# Reading a nanobody interface with a Phyllobacterium guanylate cyclase domain protein

The chemical problem at this site was to cover greasy surface without stranding the polar groups mixed into it. On the target, a guanylate cyclase domain-containing protein from Phyllobacterium, a helix placed acidic side chains beside leucine and isoleucine. Neighbouring loops presented tyrosine, proline and exposed backbone, with an arginine close by.

Target sequence: MMHFENQPSRSGLMNPRIYPINSEKSDATHARLVFAAVLFADIKGFTRFCQSVDPCVAFHTLSTFHQRMAKVVAEYSTTVTTNAGDEVMAAWCGTPSTVSSTALRCGFAMLESIDAWNHEDVSFRPGLNIGVGLHAGPVILGRIPSLRESRMSVFGDTVNTASRLEHMTRIYPTGLIASDELVRVVCKHSPSETGINRLHSAITTTIRDRTGLLSIRIAI

Starting nanobody (VHH): EVQLVESGGRLVRTGGSLRLSCAASGSTFSINTMGWFRQAPGKEREVVALIAWNDDITWHADFVKGRFTISRDNAKNTVYLQMNSLKPEDTAVYYCAARTGNWTKVYWGQGTQVTVSS

Predicted complex (target, then binder):
């Protein structure tokens, strides 16, 4: 079942509907169905780390993590970026091959940045491990109404799946998991893409709170 | 700089058992994950099993689940693959691999041949 030369088809597993909720034609945010690559990144074991150190050290560590991730993300022109606690979410909406390759490069750059941080402070800081989850597919892109300003957001099963892949980095001995769907899109367009040769054999698995099977690849 | 040396590959009969060993040396303090891969003639290298170096997390490919078990002995810087109920389809060169850090580098051994005869 490995078809990397043809664009995979969403054979009815996706039932997106995008339409104006009403026909008022206002300039209000219209949700629309677009293709996106979605990335989640998170510090592994951060809760236990915070319990083992002075709160000021925990805060400094979290602050530096976000500063480093923001620097990485800034190089990749995201459509949406969200930070919450020790988690970063980034999404790229656009042409499947372009956004999938961009998201994959960003994910590896995040891992490299943390490895560099761990080496820069070689004397006293415990090494950090992060988990990265990547998936690509249709999302609903739109603006969330706000009293102050609207913000672009992405919603849907693609986003939830990327988040669950990130959490699965705690079950598989890896720092990065990408859906096979995303990897096949990248391989077709950019077979020499950095890090692609370290995303090994497709693994078919189930994901919590999601019916059906998903093929994933883990970074070695 | 991590060096990996596999051992234990040999000819065994169908249904037999074999244990592979992979000893790591050099800058082993940075090892994050180790694993076993295999490559049969004319086929792509495929992952067989993985083990986290500092946690009790393991993973085994479906085609070996229930038959192969990865384990480690950190004091000896060694990872093992216990292979039971061997089949001719398991014939391959088996490679040990080690990843340092979150992404820094993957080191490979030179491989050990396992041959399963009918």
């Amino acid at each position: 079942m490995m078809h990397f030369e043809n664009q995979p088809s969403r054979s009815g597993l996706m039932n997106p509907r995008i339409y104006p909720i009403n026909s008022e034609k206002s300039d209000a945010t219209h949700a629309r169905l677009v293709f996106a690559a979605v990335l989640f990144a998170d510090i592994k074991g951060f809760t236990r780390f915070c319990q083992s150190v002075d709160p000021c050290v925990a805060f400094h560590t979290l602050s530096t993590f976000h500063q480093r991730m923001a620097k990485v993300v800034a190089e990749y022109s995201t459509t949406v970026t969200t930070n919450a606690g020790d988690e970063v979410m980034a999404a790229w909406c656009g042409t499947p091959s372009t956004v999938s390759s961009t998201a994959l490069r960003c994910g590896f750059a995040m891992l490299e940045s943390i490895d560099a941080w761990n080496h820069e402070d070689v004397s006293f800081r415990p090494g950090l491990n992060i988990g990265v989850g990547l998936h690509a597919g249709p999302v609903i892109l739109g603006r969330i109404p706000s009293l102050r300003e609207s913000r672009m957001s992405v919603f849907g099963d693609t986003v939830n799946t990327a988040s669950r892949l990130e959490h699965m980095t705690r079950i598989y001995p890896t720092g990065l998991i990408a859906s096979d769907e995303l990897v096949r899109v990248v391989c077709k367009h950019s077979p020499s893409e950095t890090g692609i040769n370290r995303l090994h054999s497709a693994i078919t698995t189930t994901i919590r709170d999601r019916t059906g099977l998903l093929s994933i690849r883990i970074a070695i | 700089e991590v060096q990996l040396v596999e051992s234990g590959g040999r000819l065994v009969r169908t249904g037999g058992s074999l244990r592979l060993s992979c000893a790591a040396s050099g800058s082993t303090f940075s090892i994050n994950t180790m694993g076993w891969f295999r490559q049969a003639p004319g086929k792509e290298r495929e992952v067989v099993a993985l083990i986290a170096w500092n946690d009790d997390i393991t993973w085994h490919a479906d085609f070996v689940k229930g038959r192969f078990t990865i384990s480690r002995d950190n004091a000896k810087n060694t990872v093992y693959l216990q292979m039971n109920s061997l089949k001719p389809e398991d014939t391959a060169v088996y490679y040990c691999a080690a990843r340092t850090g979150n992404w820094t580098k993957v080191y490979w051994g030179q491989g050990t041949q396992v041959t399963v005869s009918s």

Every structure and outcome described here was computed, and none was measured in an experiment. Residues are numbered sequentially along each chain, without an antibody numbering scheme. Each trial made a mutation in the nanobody and compared the result with the reference, meaning the best design up to that point.

## CDR3 beside the acidic helix

In the first trial, N102Y came out behind the starting design in the prediction. Binder Asn102, in CDR3, had rested against target Leu111 and Asp115, and had hydrogen-bonded to Asp115 and to the backbone of target Leu128 and Ile130. Tyrosine kept the main-chain bond to Asp115 and reached target His119, but gave up the rest. A compact amide can both donate and accept hydrogen bonds, and it probably bridged helix and nearby backbone in a way the long phenol could not.

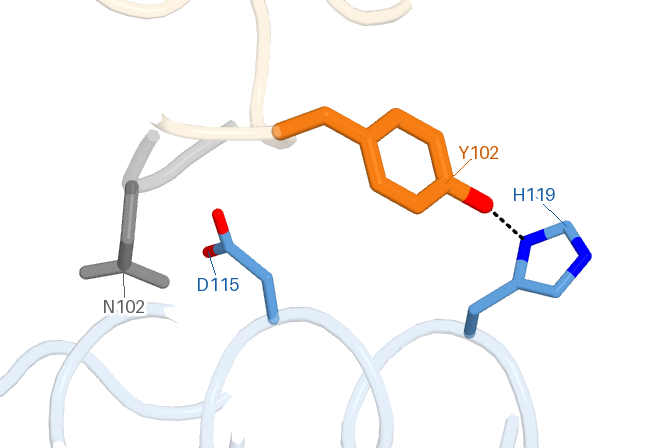
N102Y near target Asp115 and His119, with the old binder laid onto the new pose, the old side chain gray, the new one orange and target residues blue. Throughout, dashed lines are the polar contacts of just the one model drawn; the discussion ignores those that don't recur across predictions.

Next door, G101R also fell behind in the prediction. Binder Gly101 had only grazed target Asp115, whereas arginine packed against it. Putting a base beside an acid looks attractive, but binder Asn102 lost its main-chain bond to Asp115 and its contact with target Leu111. The new contact seems to have been worth less than those it disturbed.

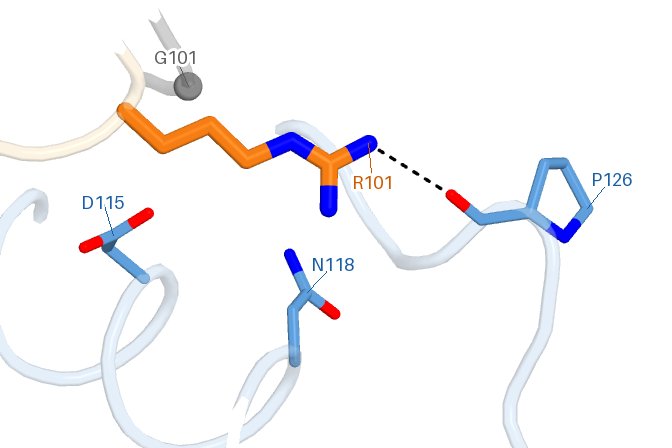
G101R with target Asp115, Asn118 and Pro126.

## CDR2 and CDR1 around the target's proline loop

D55E came out ahead in the prediction and became the reference. Neither aspartate nor glutamate at this CDR2 position held a lasting contact with the target, and the mutation kept the charge while adding a methylene. Elsewhere, binder Phe29 gained contact with target Arg125, and binder Val47 with target His200. The local contacts did not explain the gain. Glu55 was carried forward.

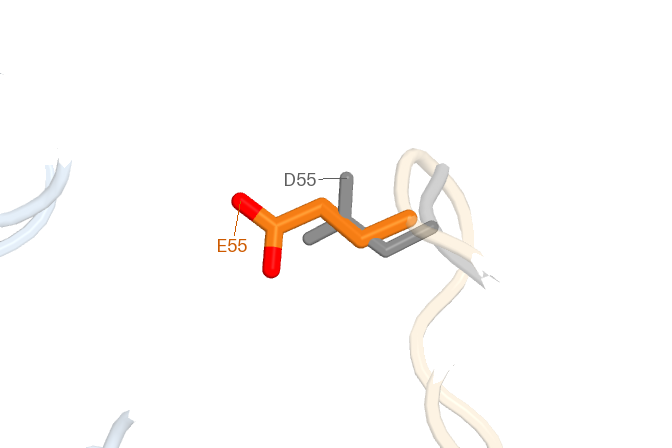
D55E, with no target residue near enough to be drawn.

The prediction put T33D far behind this new reference. Binder Thr33, in CDR1, had brushed target Pro173, and aspartate pressed more closely against it. A proline ring offers nothing to compensate a carboxylate for lost water, so burying the charge was a likely cost. Although binder Arg99 gained hydrogen bonds to the target backbone, framework residues Phe37 and Val47 both lost touch with target His200.

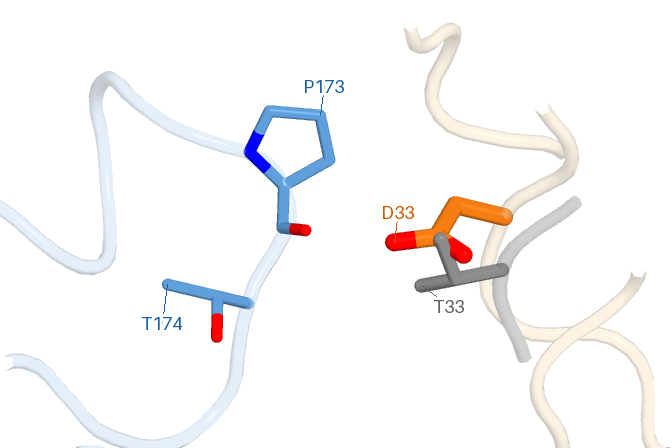
T33D beside target Pro173 and Thr174.

## Across the binding face, from CDR3 to CDR2

T100L finished level in the prediction, so the reference kept its threonine. Both side chains at this CDR3 position made only glancing contact with target Asp115, and some packing elsewhere slipped away. Extra hydrophobic surface generally helps when it can be buried, and leucine apparently found nothing to cover.

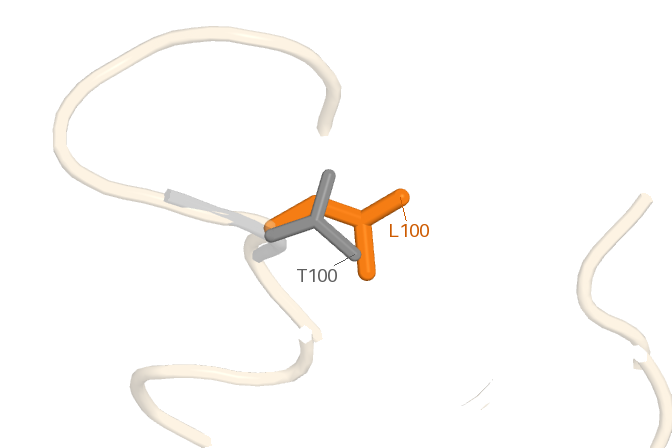
T100L, with no target residue within drawing range.

W59I landed far behind in the prediction. In CDR2, binder Trp59 had spread across target Tyr172, Pro173, Ser201, Ile203 and Ile218, while isoleucine reached only Tyr172 and Pro173. Both residues are hydrophobic, so the likely difference was reach and shape: the broad, flat indole spanned separate stretches of target chain that a short branched group could not.

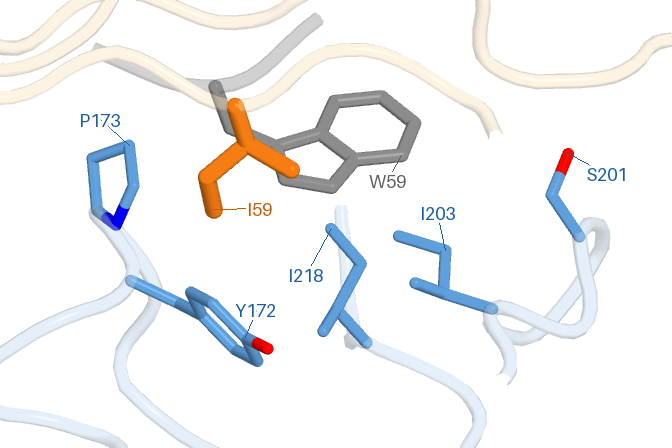
W59I among target Tyr172, Pro173, Ser201, Ile203 and Ile218.

## The CDR3 tip and the CDR1 edge

With W103Y, the design came out behind in the prediction. Binder Trp103, in CDR3, had lain against target Phe108, Leu111, Glu112, Arg198 and Ala219. Tyrosine preserved the main-chain hydrogen bonds to target Asp115 and Arg198 but no longer reached Glu112 or Ala219. The loop thus appeared to stay anchored, with the smaller ring filling the site less completely.

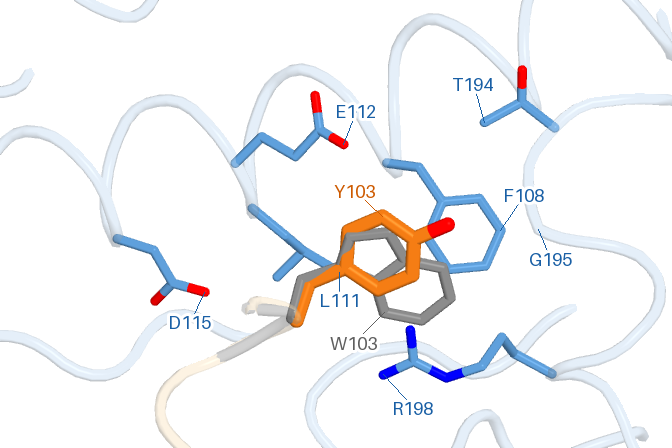
W103Y with target residues including Phe108, Leu111, Glu112, Asp115 and Arg198.

N32H trailed the reference in the prediction. Binder Asn32, in CDR1, had hydrogen-bonded to target Asn129, and histidine did the same, while binder Thr33 added a bond to the backbone of target Pro173. These contacts did not account for the drop. Keeping a hydrogen bond was not enough to make the two side chains interchangeable.

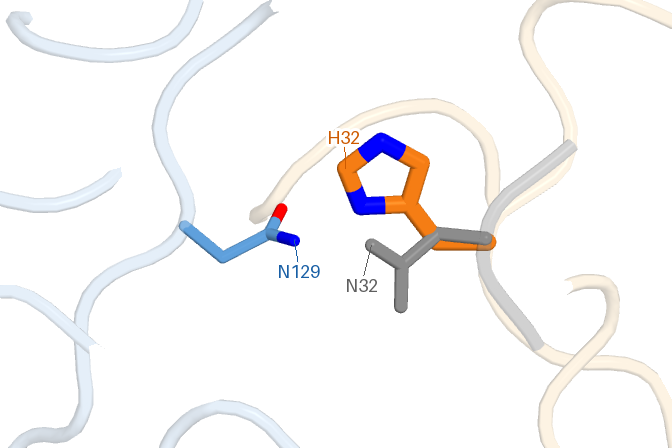
N32H next to target Asn129.

Back at the CDR3 tip, W103K came out far behind in the prediction. The variant could not be placed reliably on the target, so there were no new contacts to compare with the tryptophan's broad packing. Plausibly, a flexible, charged chain was a poor match for target Phe108 and Leu111 and for the positive Arg198, even with acidic residues nearby.

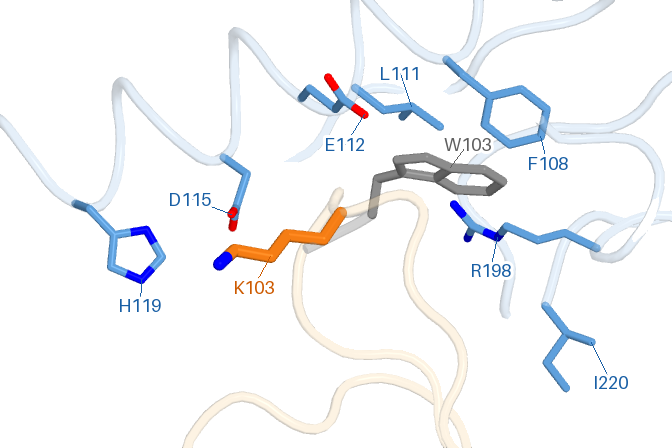
W103K with target residues including Phe108, Leu111, Glu112, Asp115 and Arg198.

## CDR3 near target Arg198

R99I drew level with the reference in the prediction and was not kept. Arginine and isoleucine both leaned on target Ile220, suggesting that the hydrocarbon part of either side chain could serve. Binder Arg99 had sat near the like-charged target Arg198 in the starting model, yet removing its charge brought no net benefit. Contacts were traded elsewhere: binder Asn102 gained target Ile114, for example, while binder Ile57 lost target Tyr172.

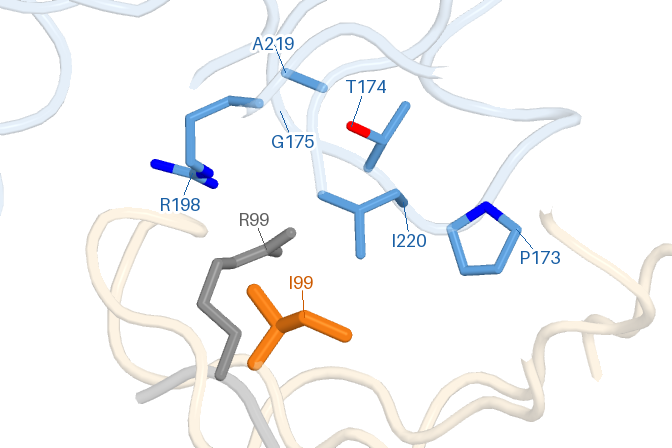
R99I with target Pro173, Thr174, Gly175, Arg198, Ala219 and Ile220.

The prediction placed W103V behind the reference. Valine retained contact with target Phe108, Leu111 and Glu112, along with the main-chain hydrogen bonds, but lost the packing against target Arg198 and Ala219. Taken together, the variants at this position suggested that a smaller aromatic or aliphatic group could do part of the tryptophan's job, while lysine was much less suitable.

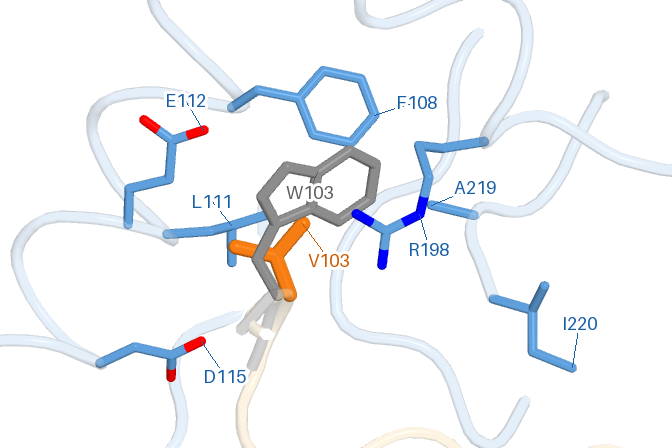
W103V with target residues including Phe108, Leu111, Glu112, Arg198 and Ala219.

## The loop bases facing target Ile220

L50Y ended up far behind in the prediction. Binder Leu50, at the start of CDR2, had sat against target Pro173, and tyrosine extended that contact to target Ile220. Other packing appeared too, but binder Asn32 lost its bond to target Asn129, and binder Phe29 and Phe37 parted from target Arg125 and His200, respectively. The larger ring may have acted as a wedge, gaining local contact at the expense of the wider fit.

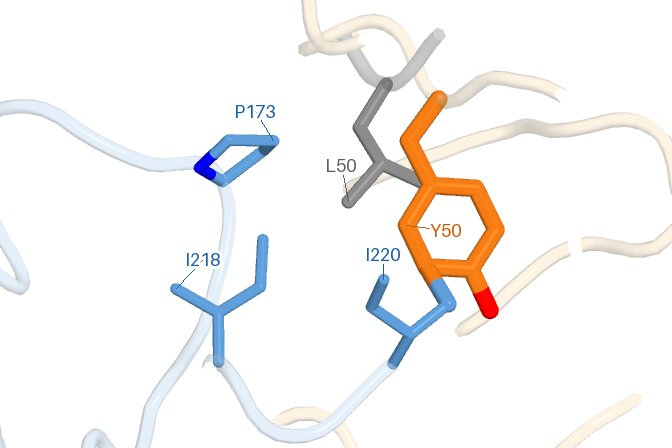
L50Y beside target Pro173, Ile218 and Ile220.

V106A moved ahead in the prediction, making D55E/V106A the reference. Binder Val106, near the end of CDR3, had skimmed target Arg198 and Ile220, whereas alanine made no persistent contact. The nanobody shifted on the target: its Thr33 bonded to the backbone of target Pro173, its Val47 met target Ile220, and its Arg99 packed against target Arg198. In exchange, framework contacts with target His200 disappeared, as did that of binder Trp59 with Pro173. Trimming the side chain may have let the whole face settle more favorably.

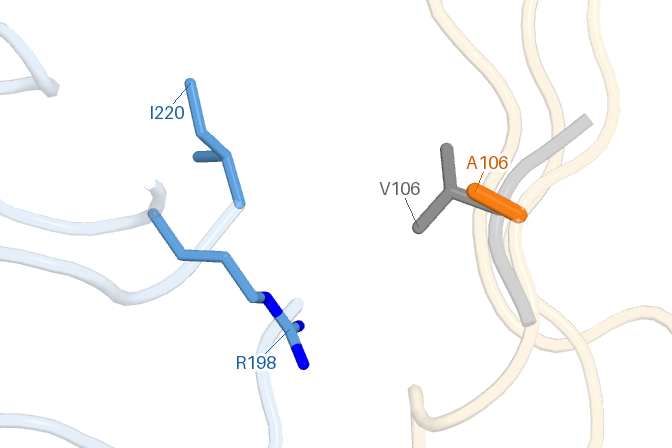
V106A with target Arg198 and Ile220.

## The CDR3 turn and the CDR2 surface

G101Y came out far behind the updated reference in the prediction. Binder Gly101 had lightly touched target Asp115 and Asn129. Tyrosine instead lay against target Gly127, and the pose moved, separating binder Val47 from target Ile220 and binder Ile57 from target Tyr172. Since arginine had also lost ground here, this turn probably had little room for bulk or relied on glycine's backbone freedom.

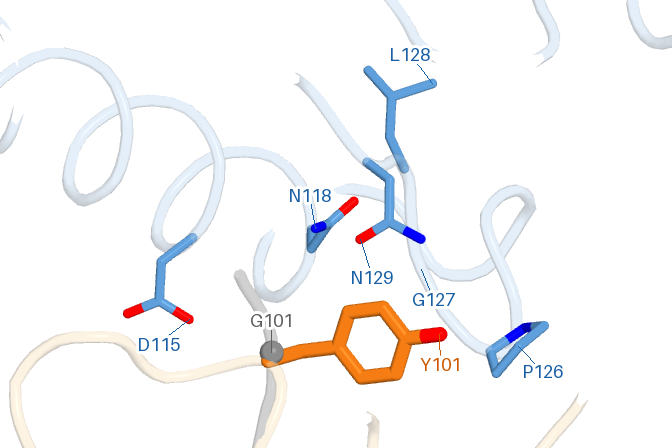
G101Y with target Asp115, Asn118, Pro126, Gly127, Leu128 and Asn129.

In CDR2, I57P dropped behind in the prediction. Binder Ile57 had covered target Ile171, Tyr172 and Pro173, but proline retained only Ile171. Because proline curls back onto its own backbone, it likely could not project far enough to cover this largely nonpolar ridge.

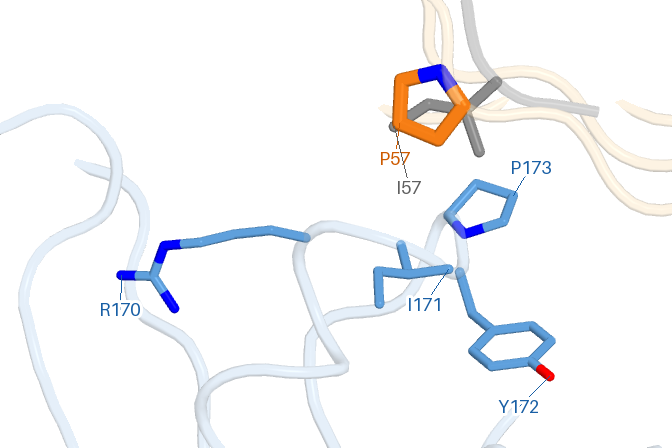
I57P beside target Arg170, Ile171, Tyr172 and Pro173.

A52F left the design far behind in the prediction. Binder Ala52, also in CDR2, had been in marginal contact with target Pro173, and the phenylalanine variant yielded no dependable model of the complex. Crowding against the proline loop was a reasonable explanation, though no new contacts were available to confirm it.

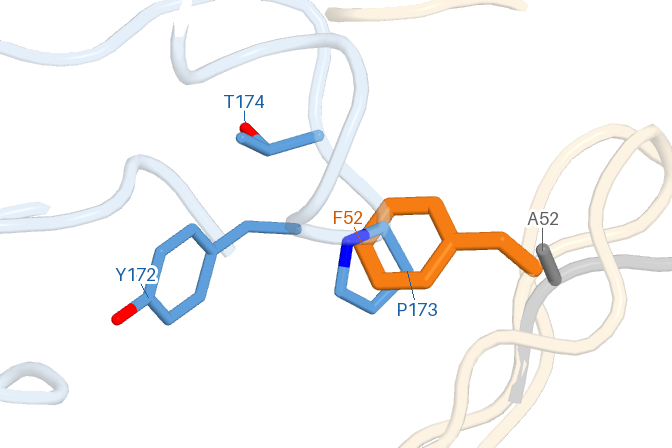
A52F laid onto the earlier design's pose, with target Tyr172, Pro173 and Thr174.

## The interface as a whole

The best design of the series was D55E/V106A, which came out far ahead of the start in the prediction and had a confidently modelled interface.

Its sequence: EVQLVESGGRLVRTGGSLRLSCAASGSTFSINTMGWFRQAPGKEREVVALIAWNEDITWHADFVKGRFTISRDNAKNTVYLQMNSLKPEDTAVYYCAARTGNWTKAYWGQGTQVTVSS

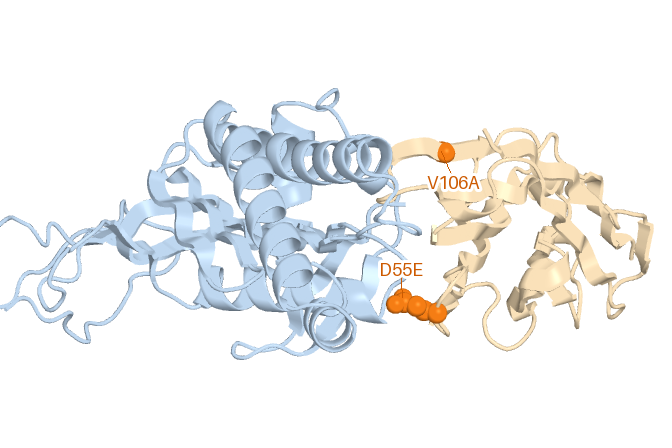
The whole final complex, with the target pale blue, the binder pale orange and the side chains that differ from the start shown as orange spheres.

Along the target's acidic helix, the predictions favored compact polar side chains in CDR3. Binder Asn102 linked target Asp115 to the backbone of Leu128 and Ile130, and binder Thr104, which was never varied, also bonded to Asp115. Between them, tryptophan was preferred at position 103 over tyrosine, valine and especially lysine. Its exact seat was less certain, because those comparisons preceded the pose shift and the final model placed it against target Lys44, Asn129, Thr174 and Gly175.

Around target Tyr172 and Pro173, the predictions favored closely fitted hydrophobic groups on the binder: broad Trp59, branched Ile57, medium-sized Leu50 and small Ala52. In CDR1 they preferred the neutral hydrogen-bonding residues Asn32 and Thr33. Binder Phe37 and Val47 added framework packing against target Ile220. Outside steady contact, binder Glu55 and Ala106 were favored, while the swaps tried at positions 99 and 100 made little difference.

For predicted binding to this target, the changes most worth avoiding were aromatic bulk at binder positions 50, 52 and 101, an acid at 33, lysine at 103 and the loss of the large ring at 59.